User: How does a nanobody grip a surface where small hydrophobic patches lie among charged side chains and exposed backbone? The target is a thioredoxin family protein from Actinomycetes.

Target: MDVEVRYIQGCPSVTVTRERLALALDAVGHPDTDVRLRLVRSVEEAQELGFVGSPTVLVDGTDLFATTEAAIGLSCRLYRDGAAVSGSPSVEQLTDALAERLRTG

Starting nanobody: EVQLVESGGGVVQPGGSLRLSCAASGFTFGYGNTAWYRQAAGIERELIASIIFHRVKMYVDSVKGRFTISRDNSENTMYLQMNSLRAEDTGLYYCARARGSSLDAEYWGQGTLVTVSS

The two are predicted to dock like this:
Amino acid sequence: MDVEVRYIQGCPSVTVTRERLALALDAVGHPDTDVRLRLVRSVEEAQELGFVGSPTVLVDGTDLFATTEAAIGLSCRLYRDGAAVSGSPSVEQLTDALAERLRTG
Amino acid sequence: EVQLVESGGGVVQPGGSLRLSCAASGFTFGYGNTAWYRQAAGIERELIASIIFHRVKMYVDSVKGRFTISRDNSENTMYLQMNSLRAEDTGLYYCARARGSSLDAEYWGQGTLVTVSS
């Protein structure tokens, strides 16, 4: 399982997402997964990657929370959990998404 | 008193390897978030590798597959194994302990210099 976090400088939620991702990986029984951190440095790189905001968590090259509505760019991403909006997925959202990916993969 | 002491830096040719050590005293690495940073001349310190909650390892893309972070609990020492070194890896390497965030490093060492040149 190849796990990557893409981010930009200046999004305060990147640190909390790394911590939440570590908890979620442990919760799904994959705590020894080495995570790749990729700094997206330019609009050109964002376009090449299809980067829809910081942070983005990918598993095996696919955005864990893919959506057709997000714009490509160097911006901070928002995640919805019911009525709540945050700059990071919750631990529960990450755990559930990882578990689903592991069942289908 | 909390101290972190880096060692193992030196001059190496491109393609070479080095192993950095970070010895801690005054606390146990055990369950703390720990990391290696590097600083090239004229650039801010950048995170390169971390251990989160004593188990999950995270690497920036430029070093993934070449560098390995690890910890030896019996020696209270963290390591950075650096393989396939490139000129752009030249810099001052710091180990750090963060208070739940790698960007908010609480304790730093003095750094150990790595120079990659032919």

Model: It must cover the patches while satisfying nearby polar groups. Here CDR2 lies against the target helix bearing Arg18 and Ala22, and pairs with the target strand at Val35 and Leu37. Numbering is sequential along each chain, rather than by an antibody scheme. All structures and outcomes here are computed, not measured. Each mutant is compared with the parent, the best design so far.

User: Binder Tyr59 rests on target Asp34 and makes backbone hydrogen bonds with Val35 and Leu37. Does Tyr59Met raise binding?

Model: It doesn't; predicted binding falls sharply, and no reliable pose emerges. Methionine has the same backbone groups, so the ring may help hold the paired strands together.

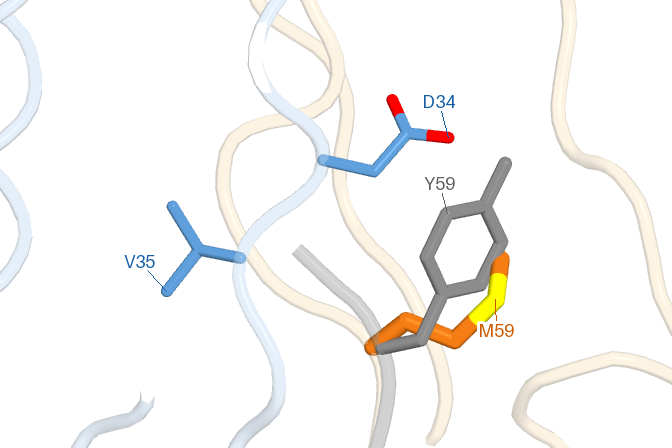
Tyr59Met near target Asp34 and Val35, with the old side chain gray, the new one orange and target residues blue. Throughout, dashed lines are the polar contacts of just the one model drawn; the text goes by what most predictions agree on, which may be fewer bonds.

User: Binder Phe53 covers target Ala22 and Leu23. How would Phe53Trp change engagement?

Model: It greatly weakens predicted engagement, leaving the placement uncertain. The larger indole may not fit against this helix.

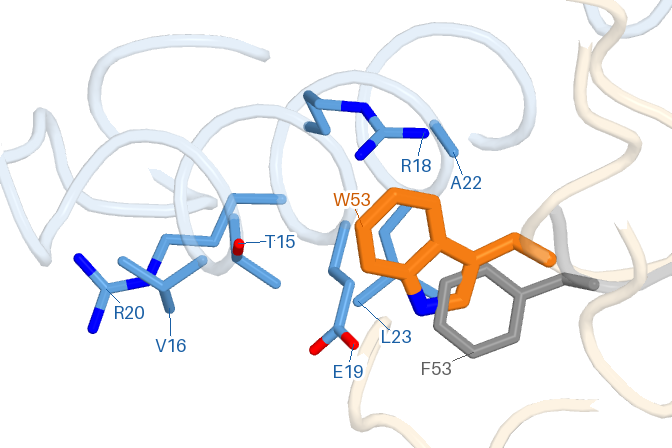
Phe53Trp beside target Glu19, Ala22 and Leu23.

User: Binder Val56 touches target Ala22 and Pro31, while Phe53 meets Ala22 and Leu23. Tag Phe53His plus Val56Ile: better, worse or tie.

Model: Worse, by a wide computed margin. There is no dependable pose to interpret, and neither swap can be blamed alone.

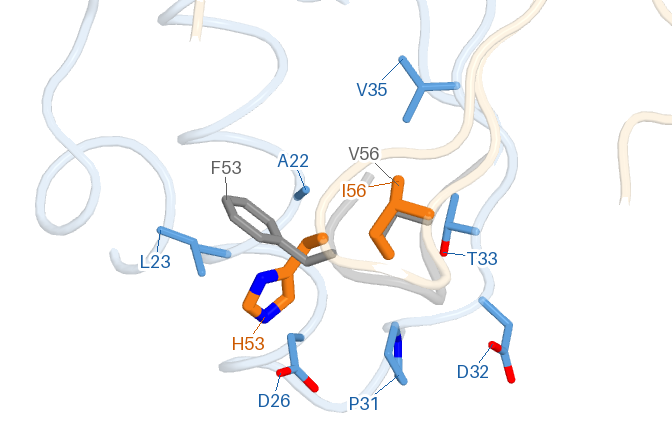
Phe53His and Val56Ile near target Ala22, Leu23, Asp26 and Pro31.

User: Binder Ile52 sits against target Ala22. Is Ile52Val a gain or a loss?

Model: A large predicted gain, and this mutant becomes the parent. Valine still touches Ala22, so the contacts don't explain it. Shedding a methyl group perhaps lets the loop settle more comfortably against the helix.

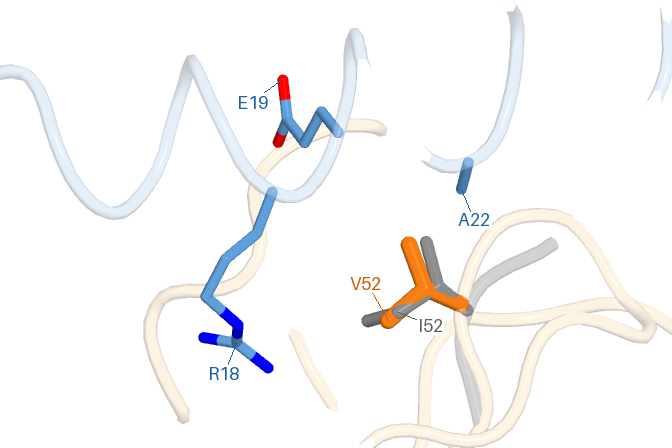
Ile52Val beside target Arg18, Glu19 and Ala22.

User: In this parent, Phe53 touches target Ala22, Leu23 and Asp26. Would Phe53Asn bind weaker or stronger?

Model: Stronger, the prediction says, and the swap is kept. Asparagine gives up Leu23, retains Ala22 and hydrogen-bonds to Asp26. Its amide plausibly suits a nearby carboxylate better than a nonpolar ring does.

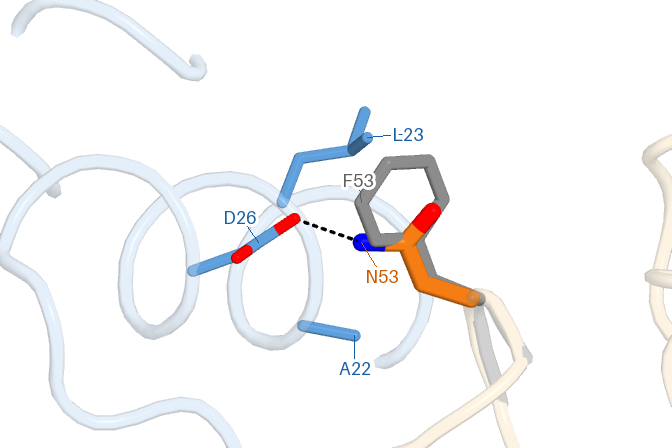
Phe53Asn with target Ala22, Leu23 and Asp26.

User: Binder Gly32, in CDR1, has no lasting target contact. Say whether Gly32Tyr raises binding.

Model: It doesn't; modelled binding drops steeply, with no clear docking position. The loop may need glycine's small size or its access to unusual backbone angles.

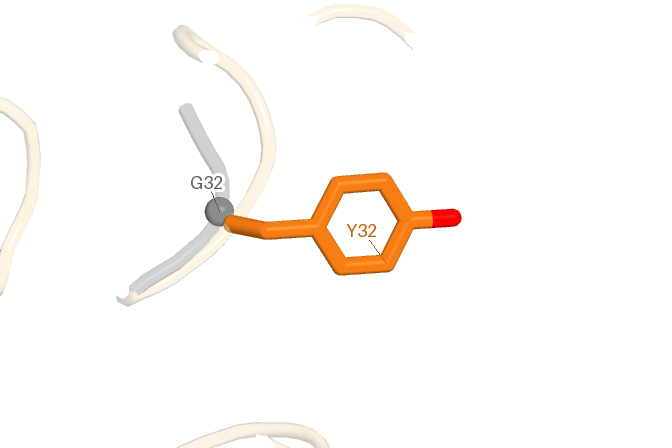
Gly32Tyr, with no target residue near enough to draw.

User: What would Tyr59Arg do to engagement, replacing the ring that lies on target Asp34?

Model: It weakens computed engagement severely. Arginine could in principle pair with aspartate, but no trustworthy pose supports that. Opposite charge apparently cannot substitute for the ring.

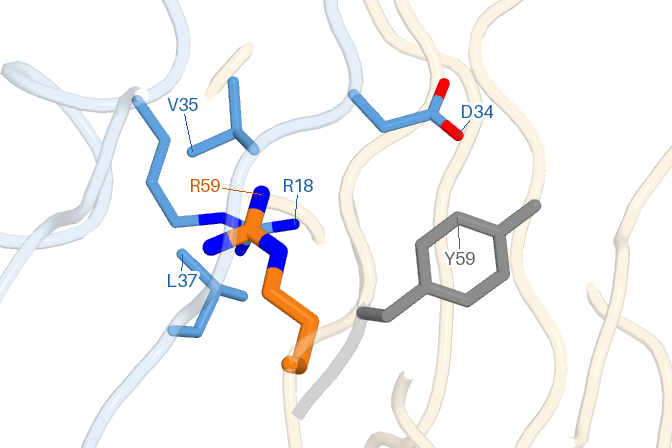
Tyr59Arg near target Arg18, Asp34, Val35 and Leu37.

User: Binder Ser102, in CDR3, grazes target Glu19. Is Ser102Lys better, worse or a tie?

Model: Far worse in the prediction, and the complex is poorly defined. Despite the nearby acid, a long side chain may be hard for this loop to accommodate.

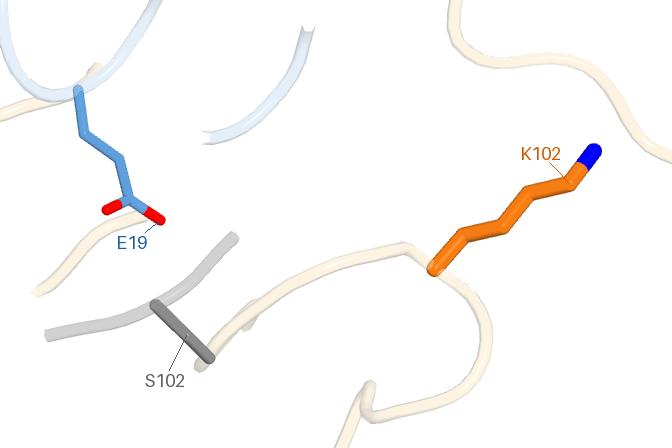
Ser102Lys beside target Glu19.

User: Binder Arg55 lies on target Pro31 and forms a salt bridge with Asp32; binder Ser101 brushes target Glu19. Is Arg55Phe with Ser101His a gain or a loss?

Model: A heavy predicted loss, without a settled pose. Phenylalanine cannot keep the salt bridge, a plausible cost, though the histidine could also contribute.

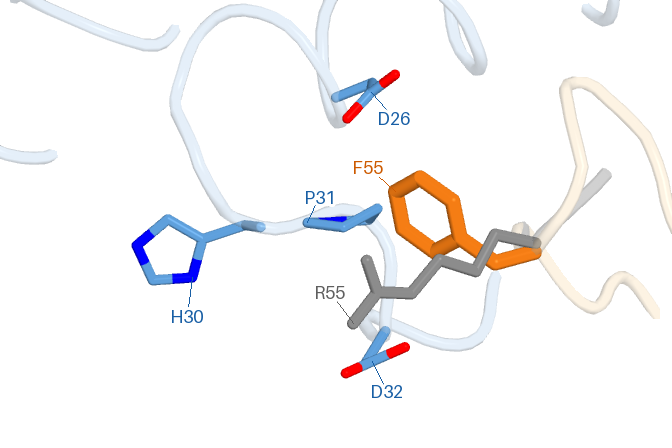
Arg55Phe near target Asp26, His30, Pro31 and Asp32.

User: Binder Leu103 nestles against target Thr15, Arg18 and Glu19, with a backbone hydrogen bond to Glu19, which binder Ser102 only skims. Would Ser102Ile plus Leu103Glu bind weaker or stronger?

Model: Much weaker, as modelled. Neither new residue holds the target, and Glu19 instead hydrogen-bonds to binder Asn33 and touches binder Val52. Replacing a hydrophobic residue with an acid near Glu19 may drive CDR3 away, but the swaps' effects aren't separated.

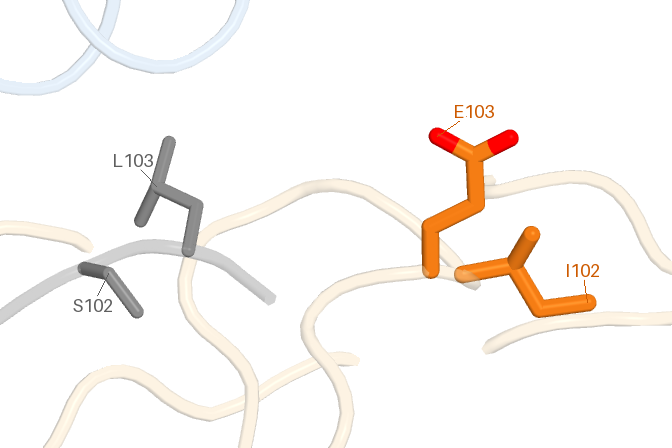
Ser102Ile and Leu103Glu, with no target residue close enough to show.

User: Binder Ser50, in CDR2, hydrogen-bonds to target Arg18. Does Ser50Arg raise binding?

Model: No, it lowers predicted binding greatly and gives no convincing arrangement. It probably trades a hydrogen bond for crowding and charge repulsion.

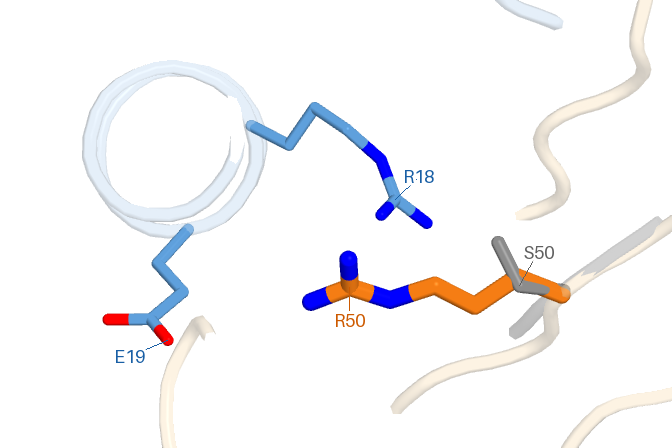
Ser50Arg with target Arg18 and Glu19.

User: Binder Met58 fits among target Arg18, Val35 and Leu37. How would Met58Tyr alter engagement?

Model: Expected engagement is much weaker, with the pose unresolved. Flexible methionine can likely follow the space between helix and strand where a rigid ring cannot.

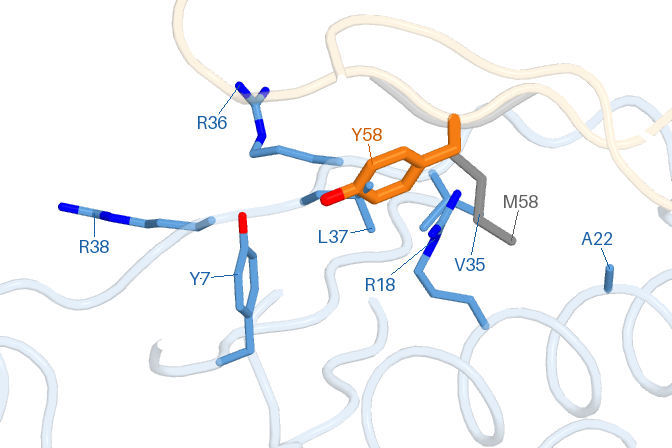
Met58Tyr among target Arg18, Ala22, Val35 and Leu37.

User: Binder Lys57 pairs with target Val35, backbone to backbone. Tag Lys57Asn as better, worse or tie.

Model: Worse, with a large computed drop and no reliable placement. The backbone contact alone doesn't explain this; asparagine's lower preference for strands might.

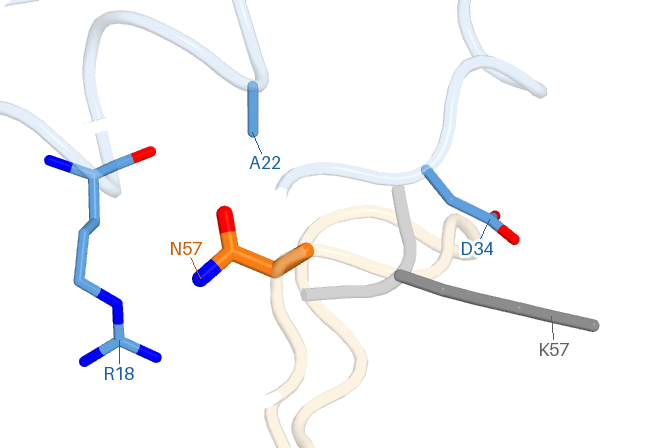
Lys57Asn near target Arg18, Ala22 and Asp34.

User: Ser50Tyr replaces the serine bonded to target Arg18. Gain or loss?

Model: A large loss is predicted, and no firm pose appears. Tyrosine carries its hydroxyl much farther out. Together with the arginine mutant, this suggests there is room only for something small.

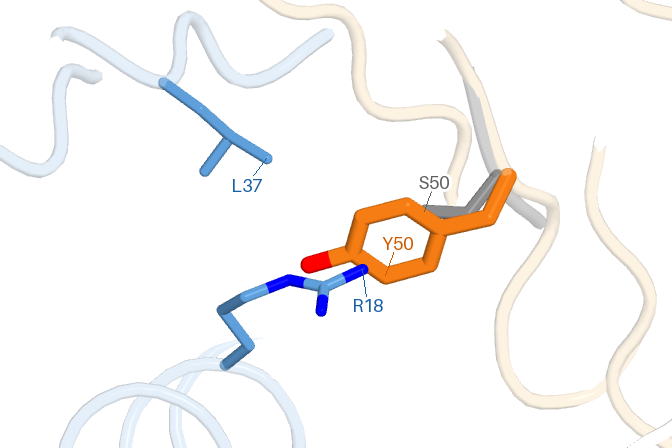
Ser50Tyr beside target Arg18 and Leu37.

User: Binder Gly100, in CDR3, makes no consistent target contact. Would Gly100Arg bind weaker or stronger?

Model: Far weaker, by prediction, with uncertain docking. No direct contact accounts for it, so the loop's shape may be disturbed.

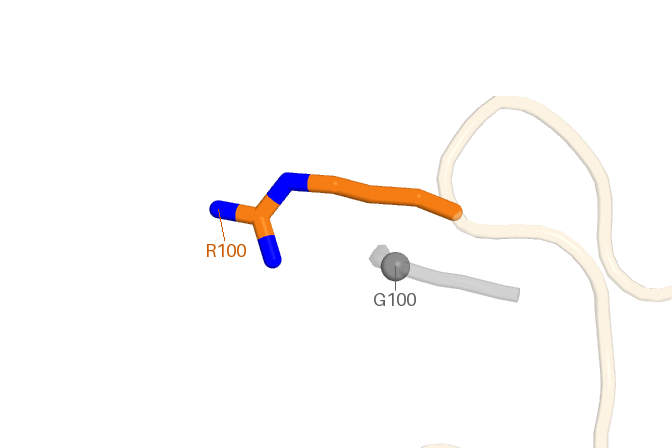
Gly100Arg, with no target residue within drawing distance.

User: Binder Ser101 lightly touches target Glu19, and binder Ala105 has no stable contact. Say whether Ser101Gly plus Ala105Pro raises binding.

Model: It does raise predicted binding, and both swaps enter the parent. Gly101 still only grazes Glu19 and Pro105 gains no steady partner, so these contacts offer no explanation. Glycine permits tight turns and proline restricts the backbone; either or both might favor the bound shape of CDR3.

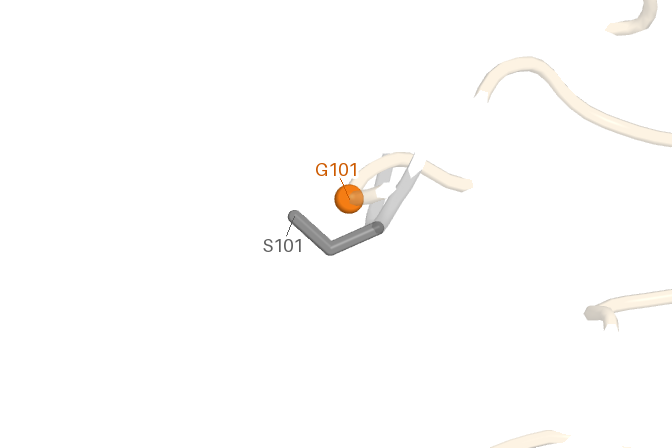
Ser101Gly, with no target residue near enough to appear.

User: In this parent, Asn53 touches target Ala22 but no longer shows the Asp26 hydrogen bond. How would Asn53Leu change engagement?

Model: It weakens modelled engagement. Leucine touches Ala22 and adds Leu23, but binder Val56 loses its contact with target Leu25. Extra hydrophobic bulk here may shift the loop at its neighbor's expense.

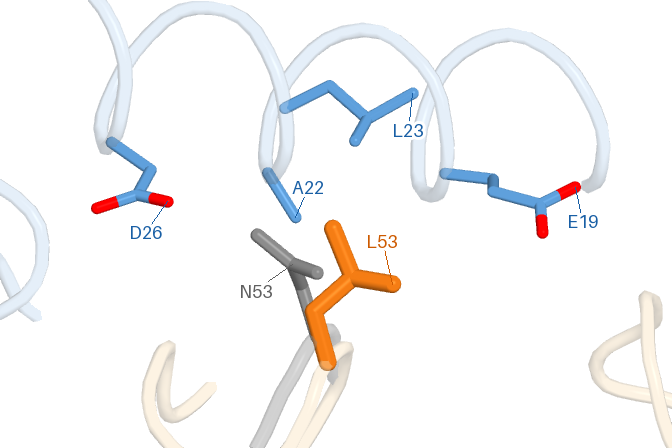
Asn53Leu with target Glu19, Ala22, Leu23 and Asp26.

User: Binder Tyr59 still lies on target Asp34 and pairs with Val35 and Leu37. Is Tyr59Lys better, worse or a tie?

Model: Much worse as computed, with no credible pose. Like methionine and arginine, lysine is a flexible chain, which suggests that tyrosine's flat ring or its hydroxyl supports this part of the interface.

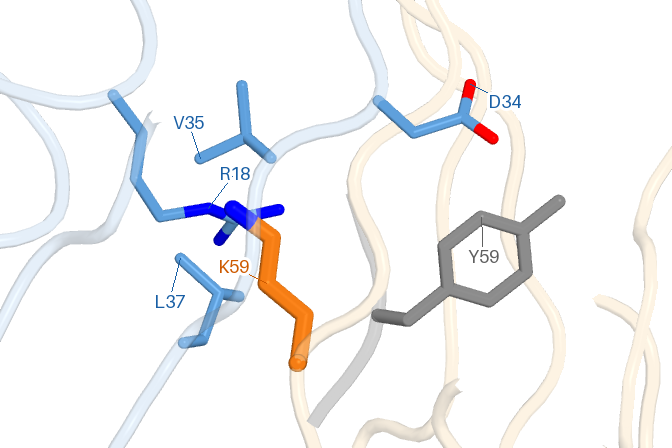
Tyr59Lys near target Arg18, Asp34, Val35 and Leu37.

User: Which design comes out best overall?

Model: The one carrying Ile52Val, Phe53Asn, Ser101Gly and Ala105Pro. It is predicted to bind far better than the start, with a confidently modelled interface.

Final nanobody: EVQLVESGGGVVQPGGSLRLSCAASGFTFGYGNTAWYRQAAGIERELIASIVNHRVKMYVDSVKGRFTISRDNSENTMYLQMNSLRAEDTGLYYCARARGGSLDPEYWGQGTLVTVSS

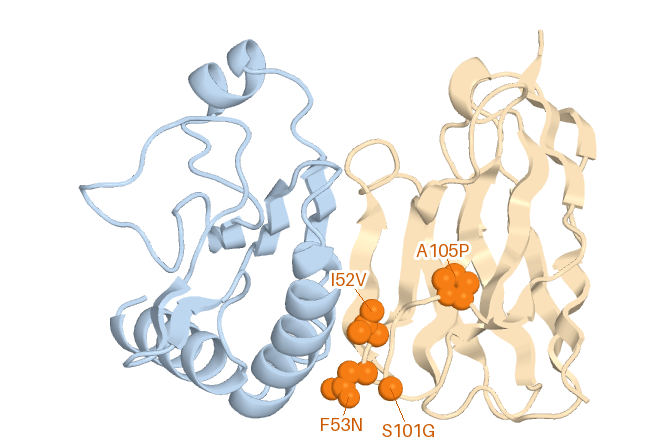
The final complex, with the target pale blue, the binder pale orange and side chains that differ from the start as orange spheres.

User: What does this target want from a binder?

Model: The predictions favor backbone pairing from binder Lys57, Tyr59 and Asp61 to target Val35 and Leu37, with tyrosine kept at 59 and flexible Met58 between strand and helix. Binder Arg55 and Asp61 form salt bridges with target Asp32 and Arg36 respectively, and binder Lys64 lies along the strand, though positions 61 and 64 are untested.

Against the helix, they favor compact binder residues: Ser50 for target Arg18, and Val52 and polar Asn53 for target Ala22, with Val56 alongside. In CDR3, they favor hydrophobic Leu103 on the helix, accompanied by the Gly101 and Pro105 pair.

They disfavor bulk at binder positions 50 and 53, asparagine at 57, tyrosine at 58, flexible chains at 59 and large replacements for Gly32 or Gly100. Adding a positive charge merely because a target acid is nearby, as at binder 59 or 102, is also predicted to cost binding.